# Designing a minibinder for a Bacteroidota DUF3052 domain

A methionine on a strand lies at the heart of this site, offering both a hydrophobic side chain and a backbone open to hydrogen bonding. The target is a DUF3052 domain-containing protein from Bacteroidota, possibly one domain of it, and the binder is a 63-residue helical miniprotein. All structures and binding effects here are computed, not measured.

Target sequence: MSEKSIAQRLFIKPGYRVALIGAPDNFIDQIGDLPEKVIITRSVGKTTNIVQAFVENKEKLIDFLDNLFKENKELIIWIAYPKGTSKIKTSINRDSISKIALENYGMKSVAMISIDEKWASIRFKFI

Starting binder: DIEEELRIAKGYKAQMKALVANGKEKEADAVQQKYMKILHDSLSPEVWAIMEEVNVIYMEFIQ

Here is the predicted structure of the unmutated complex.
Amino acid sequence: MSEKSIAQRLFIKPGYRVALIGAPDNFIDQIGDLPEKVIITRSVGKTTNIVQAFVENKEKLIDFLDNLFKENKELIIWIAYPKGTSKIKTSINRDSISKIALENYGMKSVAMISIDEKWASIRFKFI
Amino acid sequence: DIEEELRIAKGYKAQMKALVANGKEKEADAVQQKYMKILHDSLSPEVWAIMEEVNVIYMEFIQ
């Protein structure tokens, strides 16, 4: 089983500025021990290194993607969505998120992790 | 179902390790994209653990 923390599995490094968008109340506790000098924010800015967004439906996915900083080409993007077994009714899944991100925003999925029983997250990079 | 997903994930791990060991970046990219499409919403902790190991190998290789 994975013994790495969520912070480690998201590739959060010392000194990173990490934006959390739409995160569940308990996510900061779930993330585990953070590397030194990590700063958590609630919005993506020009100096943000990683964003972890949580989207429950297509509308929230599109809103998030439309508001990303295109000028921050070094931004690491994680989009979390409800797993099929989470019992959350939603119009999105891993395949539809990946298709929308690629076709409409030029973003390629490059990795995926399980956050918990409810959420999985996909890492993207701009092509 | 779960056993098939484990077999696929283990094959993915072996394939990626070999490509990385031989410096085959384009092939590693193609394999990563293939398995991102094939390994679905498997919820088995064992399958997820293997996928995450391979993600680390791949991401450290391409950085």

That methionine is the target's Met112. The binder's second and third helices cover it and the neighboring Val110 and Ala111, with the target's Arg9, Phe11, Arg94 and Lys108 around the rim.

Each round mutates the baseline, the best design so far. Below, residues numbered 15 to 62 belong to the binder and all others to the target.

## Round 1

Glutamine 33 to tyrosine, methionine 36 to leucine and histidine 40 to glutamine are together predicted to weaken binding. The variant cannot be placed reliably on the target. The second helix may miss Gln33's hydrogen bond to the Ser109 backbone, or Met36's packing against Val110, Ala111 and Met112.

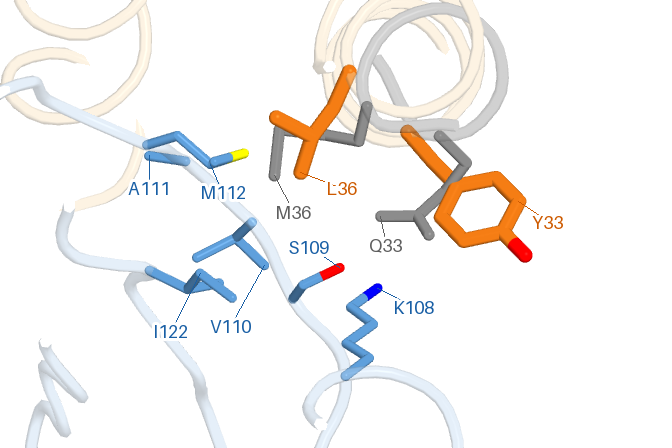
Methionine 36 to leucine and glutamine 33 to tyrosine near the target's Lys108 to Met112, with old side chains gray, new ones orange and target residues blue. These views use one predicted model apiece and draw its polar contacts as dashes; a bond that most other predictions lack is treated as absent in the text.

## Round 2

Leucine 43 to aspartate with methionine 59 to leucine is predicted to strengthen binding greatly, and this becomes the baseline. Leu59, in the third helix, keeps methionine's contacts with Phe11, Ala111 and Arg123 and adds Val110, so a compact, branched side chain may fit better. Loop position 43 has no lasting contact either way. Lys37 also gains a salt bridge to Asp95, although several hydrogen bonds disappear elsewhere.

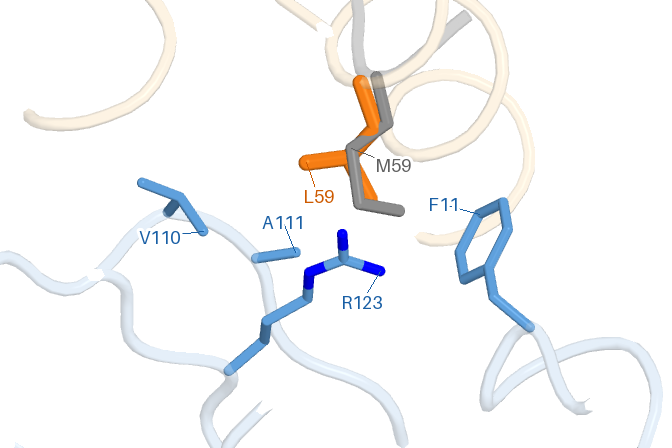
Methionine 59 to leucine beside the target's Phe11, Val110, Ala111 and Arg123.

## Round 3

Aspartate 29 to glutamate, alanine 30 to glutamate and glutamine 32 to methionine are predicted to strengthen binding, and all are carried forward. Glu29 keeps the salt bridge to Lys108, while position 30 stays off the target. Met32 gives up a hydrogen bond to the Val110 backbone and only grazes that residue. These contacts do not readily explain the gain.

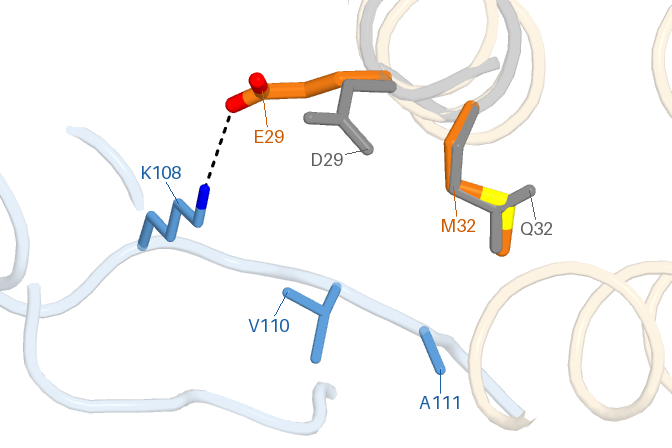
Glutamine 32 to methionine and aspartate 29 to glutamate near the target's Lys108, Val110 and Ala111.

## Round 4

Alanine 18 to glutamate, alanine 21 to lysine and valine 56 to alanine are predicted to weaken binding sharply. The first two lie in the first helix, clear of the target. Val56 packs against Phe11, which alanine seems too short to reach.

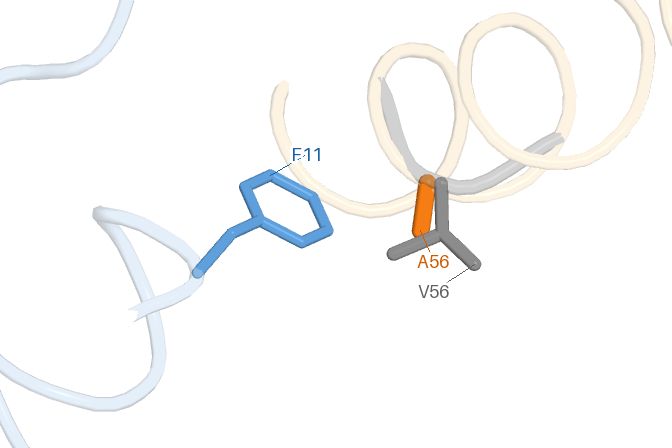
Valine 56 to alanine beside the target's Phe11.

## Round 5

Methionine 36 to glutamine plus lysine 37 to tyrosine is predicted to weaken binding considerably. Gln36 hydrogen bonds to Arg94 and still meets Met112, but loses Ser109, Val110 and Ala111. Tyr37 rests on Asp95 without a salt bridge. Both hydrophobic cover and charge pairing are reduced, and either could be responsible.

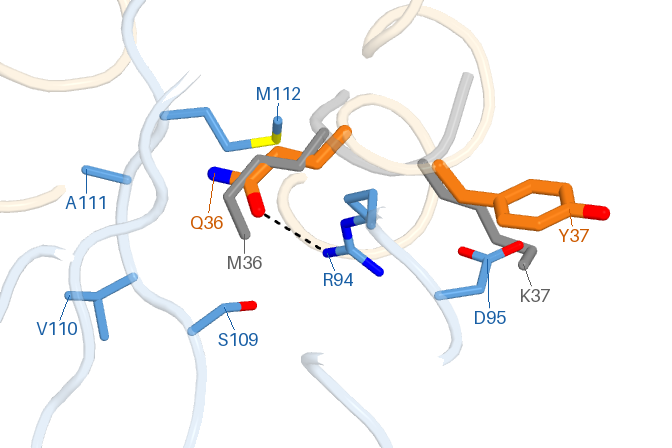
Methionine 36 to glutamine and lysine 37 to tyrosine near the target's Arg94, Asp95 and Ser109 to Met112.

## Round 6

Lysine 37 to glutamate, aspartate 41 to leucine and aspartate 43 to isoleucine are predicted to weaken binding severely. No dependable pose emerges. The two loop aspartates only brush Gly84 and Thr85, whereas the charge reversal replaces Asp95's partner with a residue likely to repel it.

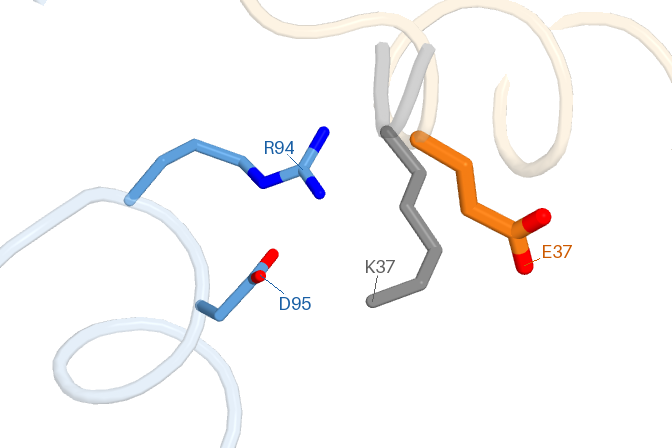
Lysine 37 to glutamate near the target's Arg94 and Asp95.

## Round 7

With lysine 37 to glutamate and leucine 59 to valine, binding is predicted to weaken greatly. Glu37 loses the Asp95 salt bridge and hardly engages Arg94, despite its complementary charge. The shorter Val59 retains Phe11 and Arg123 but no longer reaches Val110 or Ala111.

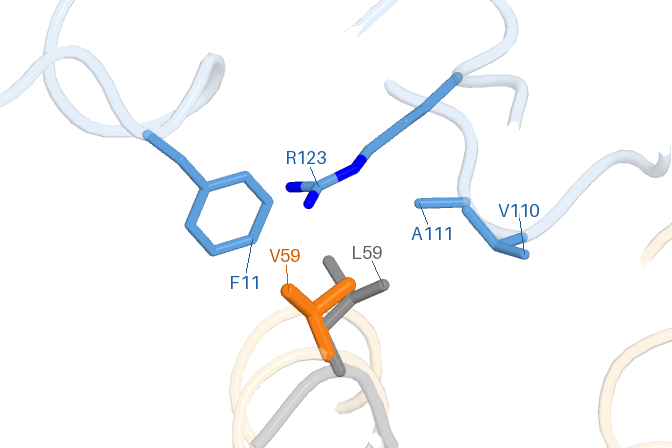
Leucine 59 to valine beside the target's Phe11, Val110, Ala111 and Arg123.

## Round 8

Glutamate 29 to phenylalanine, methionine 32 to tyrosine and tyrosine 58 to glutamate are predicted to weaken binding markedly. Phe29 leans on Lys108 but cannot pair with its charge. Tyr32 adds packing and hydrogen bonds along Ser109 to Ala111, while Met36 loses that same stretch. Glu58 puts a charge against hydrophobic Val110, which may offset the new contacts further.

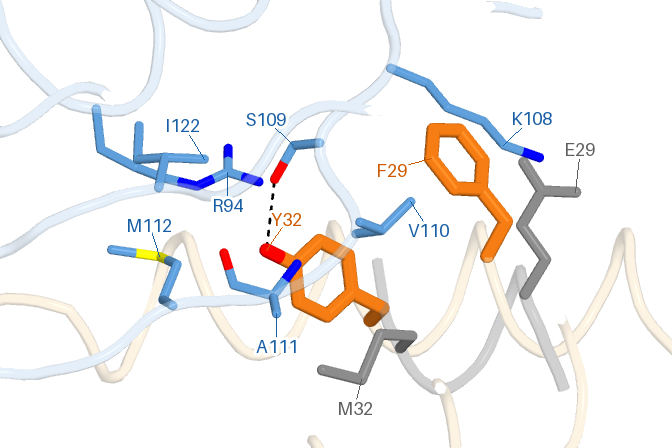
Methionine 32 to tyrosine and glutamate 29 to phenylalanine near the target's Lys108 to Met112.

## Round 9

Glutamine 33 to leucine and leucine 59 to proline are predicted to weaken binding by a wide margin. Leucine's side chain cannot reproduce Gln33's hydrogen bonds to Ser109. Pro59 loses all of leucine's packing and may also distort the helix.

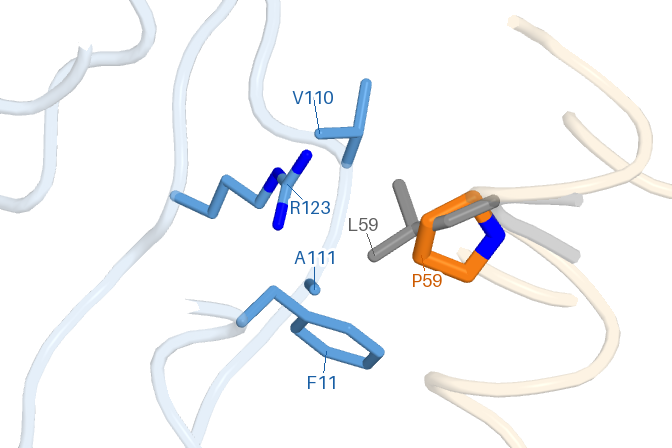
Leucine 59 to proline near the target's Phe11, Val110, Ala111 and Arg123.

## Round 10

Methionine 36 to phenylalanine, glutamate 52 to tryptophan and isoleucine 62 to tyrosine are predicted to weaken binding drastically. The pose is uncertain, but Trp52 cannot keep the salt bridge to Arg9, and a rigid ring at 36 may crowd the strand.

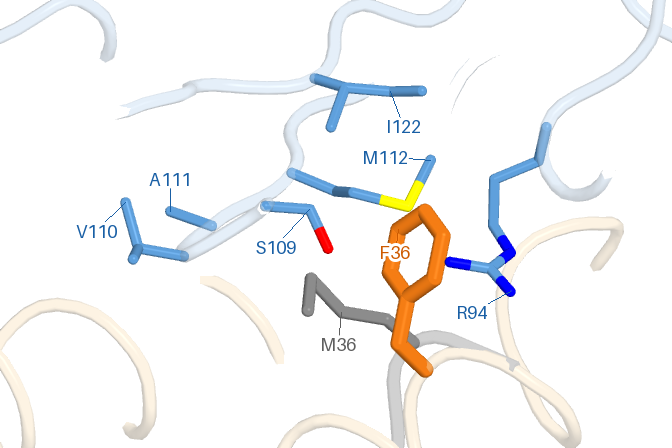
Methionine 36 to phenylalanine, laid onto the baseline's pose, near the target's Arg94 and Ser109 to Met112.

## Round 11

Glutamate 29 to aspartate and methionine 32 to glutamine, both reversions, are predicted to weaken binding substantially. The Lys108 salt bridge survives and the hydrogen bond to Val110 returns, but Met51 loses Met112 and Leu59 loses Ala111. Since Glu30 remains, the round 3 gain probably depends on Glu29, Met32 or both.

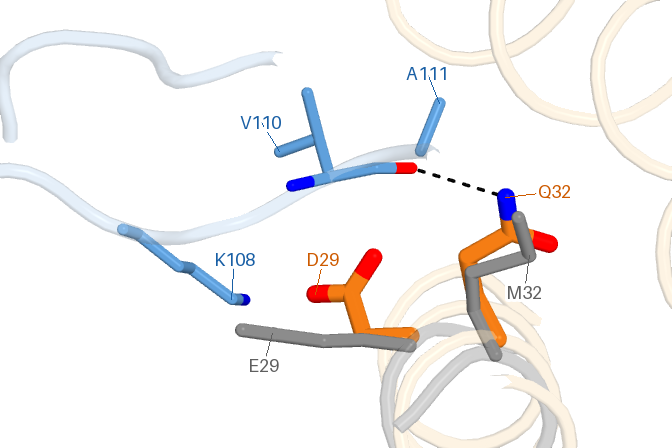
Methionine 32 to glutamine and glutamate 29 to aspartate near the target's Lys108, Val110 and Ala111.

## Round 12

Methionine 36 to phenylalanine with isoleucine 62 to tryptophan is predicted to weaken binding heavily. The model finds no convincing placement, even with Glu52 intact. Ile62 only skims Val110 and Lys125, so crowding at 36 is plausible, though both variants with Phe36 also enlarge position 62.

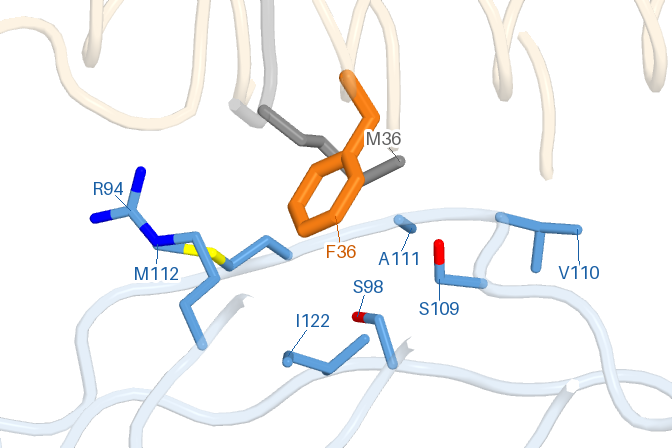
Methionine 36 to phenylalanine near the target's Arg94, Ser98 and Ser109 to Met112.

## Round 13

After valine 56 to tyrosine and tyrosine 58 to phenylalanine, binding is predicted to weaken sharply. Tyr56 keeps Phe11, reaches Lys4 and hydrogen bonds to the Gln8 backbone, while Phe58 settles onto Val110. The added contacts leave the loss unexplained.

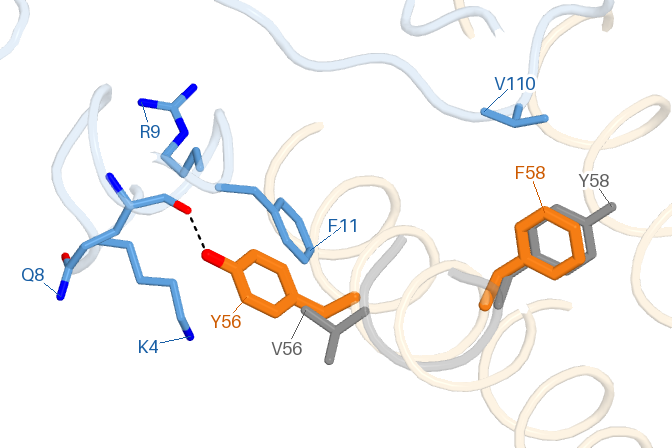
Valine 56 to tyrosine and tyrosine 58 to phenylalanine near the target's Lys4, Gln8, Phe11 and Val110.

## Round 14

Methionine 36 to isoleucine, aspartate 41 to glutamine and glutamate 52 to glutamine are predicted to weaken binding greatly. Ile36 keeps Ala111 and Met112 but exchanges Ser109 and Val110 for Arg94. Gln41 loses a faint contact with Gly84. Neutral Gln52 touches Lys4 and Arg9 without a salt bridge, a likely cost in this basic corner.

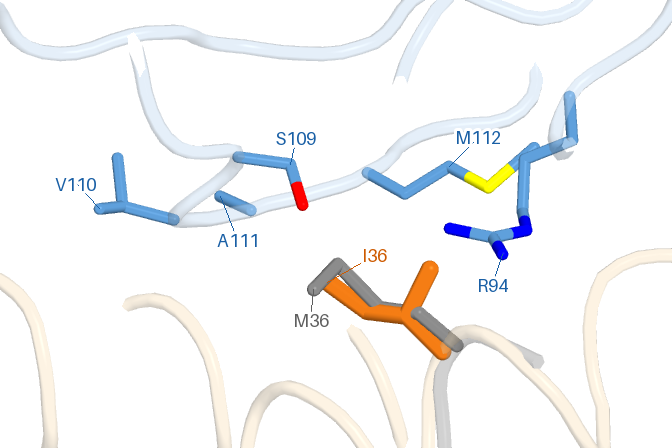
Methionine 36 to isoleucine near the target's Arg94 and Ser109 to Met112.

## Round 15

Glutamine 33 to phenylalanine, methionine 36 to serine and glutamate 52 to aspartate are predicted to weaken binding severely. The binder's position becomes unclear. Phenylalanine lacks the amide that bonds to Ser109, and serine is probably too small and polar to cover the strand.

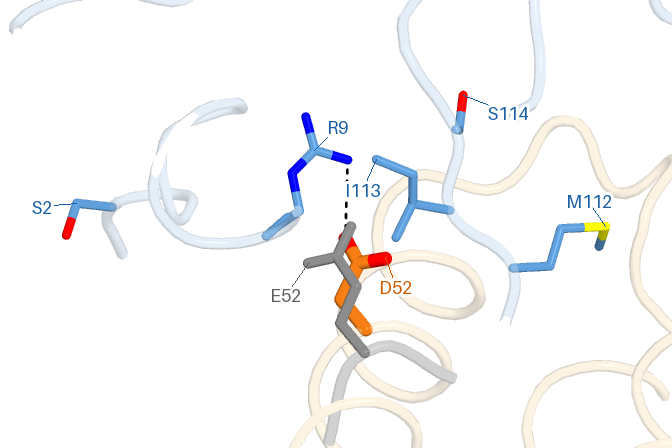
Glutamate 52 to aspartate near the target's Ser2, Arg9, Ile113 and Ser114.

## Round 16

Aspartate 43 to histidine, tryptophan 48 to tyrosine and leucine 59 to proline are predicted to weaken binding considerably. No trustworthy pose results. Trp48 spreads across Met112, Ile113 and Ser114, where a smaller ring may cover less, but Pro59 could account for the loss by itself.

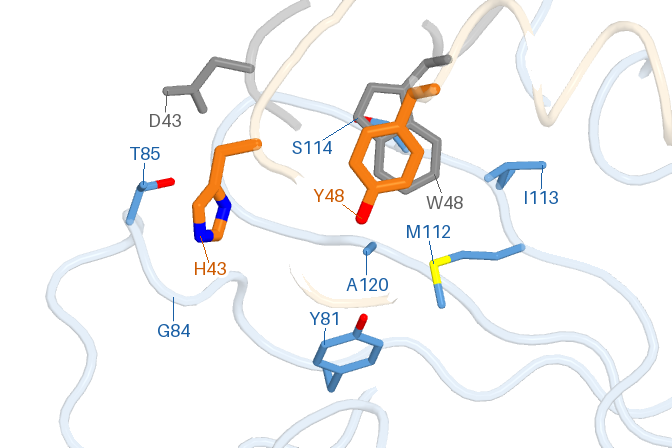
Tryptophan 48 to tyrosine and aspartate 43 to histidine near the target's Tyr81, Thr85 and Met112 to Ser114.

## Round 17

Glutamine 15 to glutamate, alanine 21 to lysine and glutamate 60 to proline are predicted to strengthen binding, giving a new baseline. None makes lasting target contact, so the effect is presumably indirect. Gln33 gains a hydrogen bond to Arg94 and Glu52 engages Ile113 and the Ser114 backbone, while Met36 and Met51 lose some packing. Proline may be tolerated at 60 because it lies near the helix end and displaces no interface side chain.

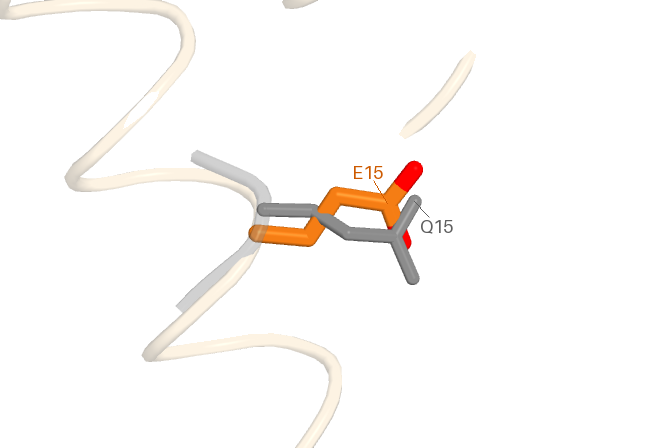
Glutamine 15 to glutamate, with no target residue close enough to draw.

## Round 18

Glutamate 52 to aspartate and tyrosine 58 to arginine are predicted to weaken binding. The shorter Asp52 keeps the Arg9 salt bridge and bonds to Ser2, but loses Ile113 and Ser114. Arg58 trades packing on Val110 for a hydrogen bond to its backbone. Leu59 also loses most of its contacts, suggesting a less snug third helix.

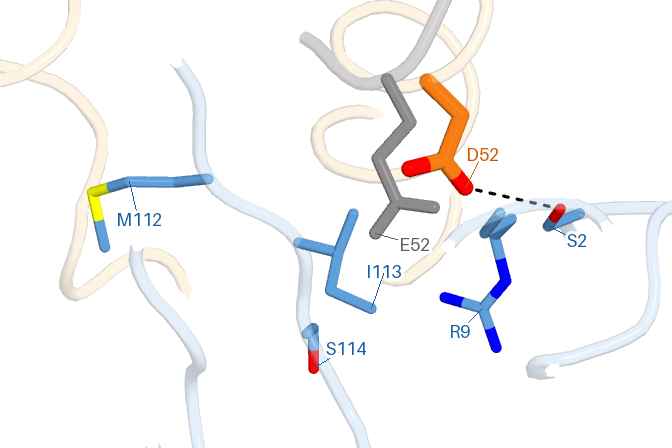
Glutamate 52 to aspartate beside the target's Ser2, Arg9, Ile113 and Ser114.

## Round 19

Aspartate 41 to glutamate, glutamate 52 to aspartate and leucine 59 to methionine are predicted to weaken binding markedly. Glu41 drifts from Gly84 and Thr85, and Asp52 again holds Arg9 without reaching Ile113 or Ser114. Met59 touches the same residues as leucine, so any preference there may concern shape. Tyr58 loses Val110.

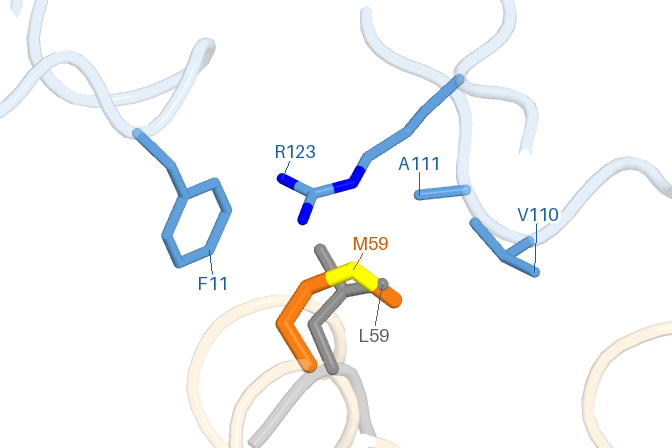
Leucine 59 to methionine beside the target's Phe11, Val110, Ala111 and Arg123.

## What the predictions favor

The best design combines the mutations of rounds 2, 3 and 17. It has a confidently modelled interface and is predicted to bind far more strongly than the starting binder.

Best design: DIEEELRIAKGYKAEMKALVKNGKEKEAEEVMQKYMKILHDSDSPEVWAIMEEVNVIYLPFIQ

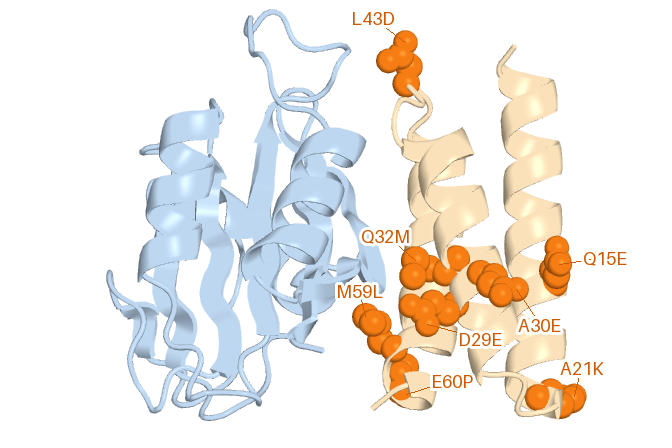
The whole complex, with the target pale blue, the binder pale orange and side chains that differ from the start as orange spheres.

Every round changes several residues, so individual preferences are inferences. The predictions favor hydrophobic cover over the target's strand: flexible Met36 and broad Trp48 on Met112, and Met32, Tyr58 and Ile62 on Val110. Leu59 spans Phe11, Val110, Ala111 and Arg123, and mid-sized valine appears to suit position 56.

Polar residues secure this core. Gln33 hydrogen bonds to Ser109 and Arg94, and Asn55 to the Met112 backbone. Glu29 pairs with Lys108, Lys37 with Asp95, and Glu52 with Arg9 while also reaching Ser114.

The predictions discourage replacing Met36 or Gln33, removing or reversing those charges, shortening Glu52, and putting valine or proline at 59. They also disfavor the variants that introduce large aromatic rings, even when those rings add contacts.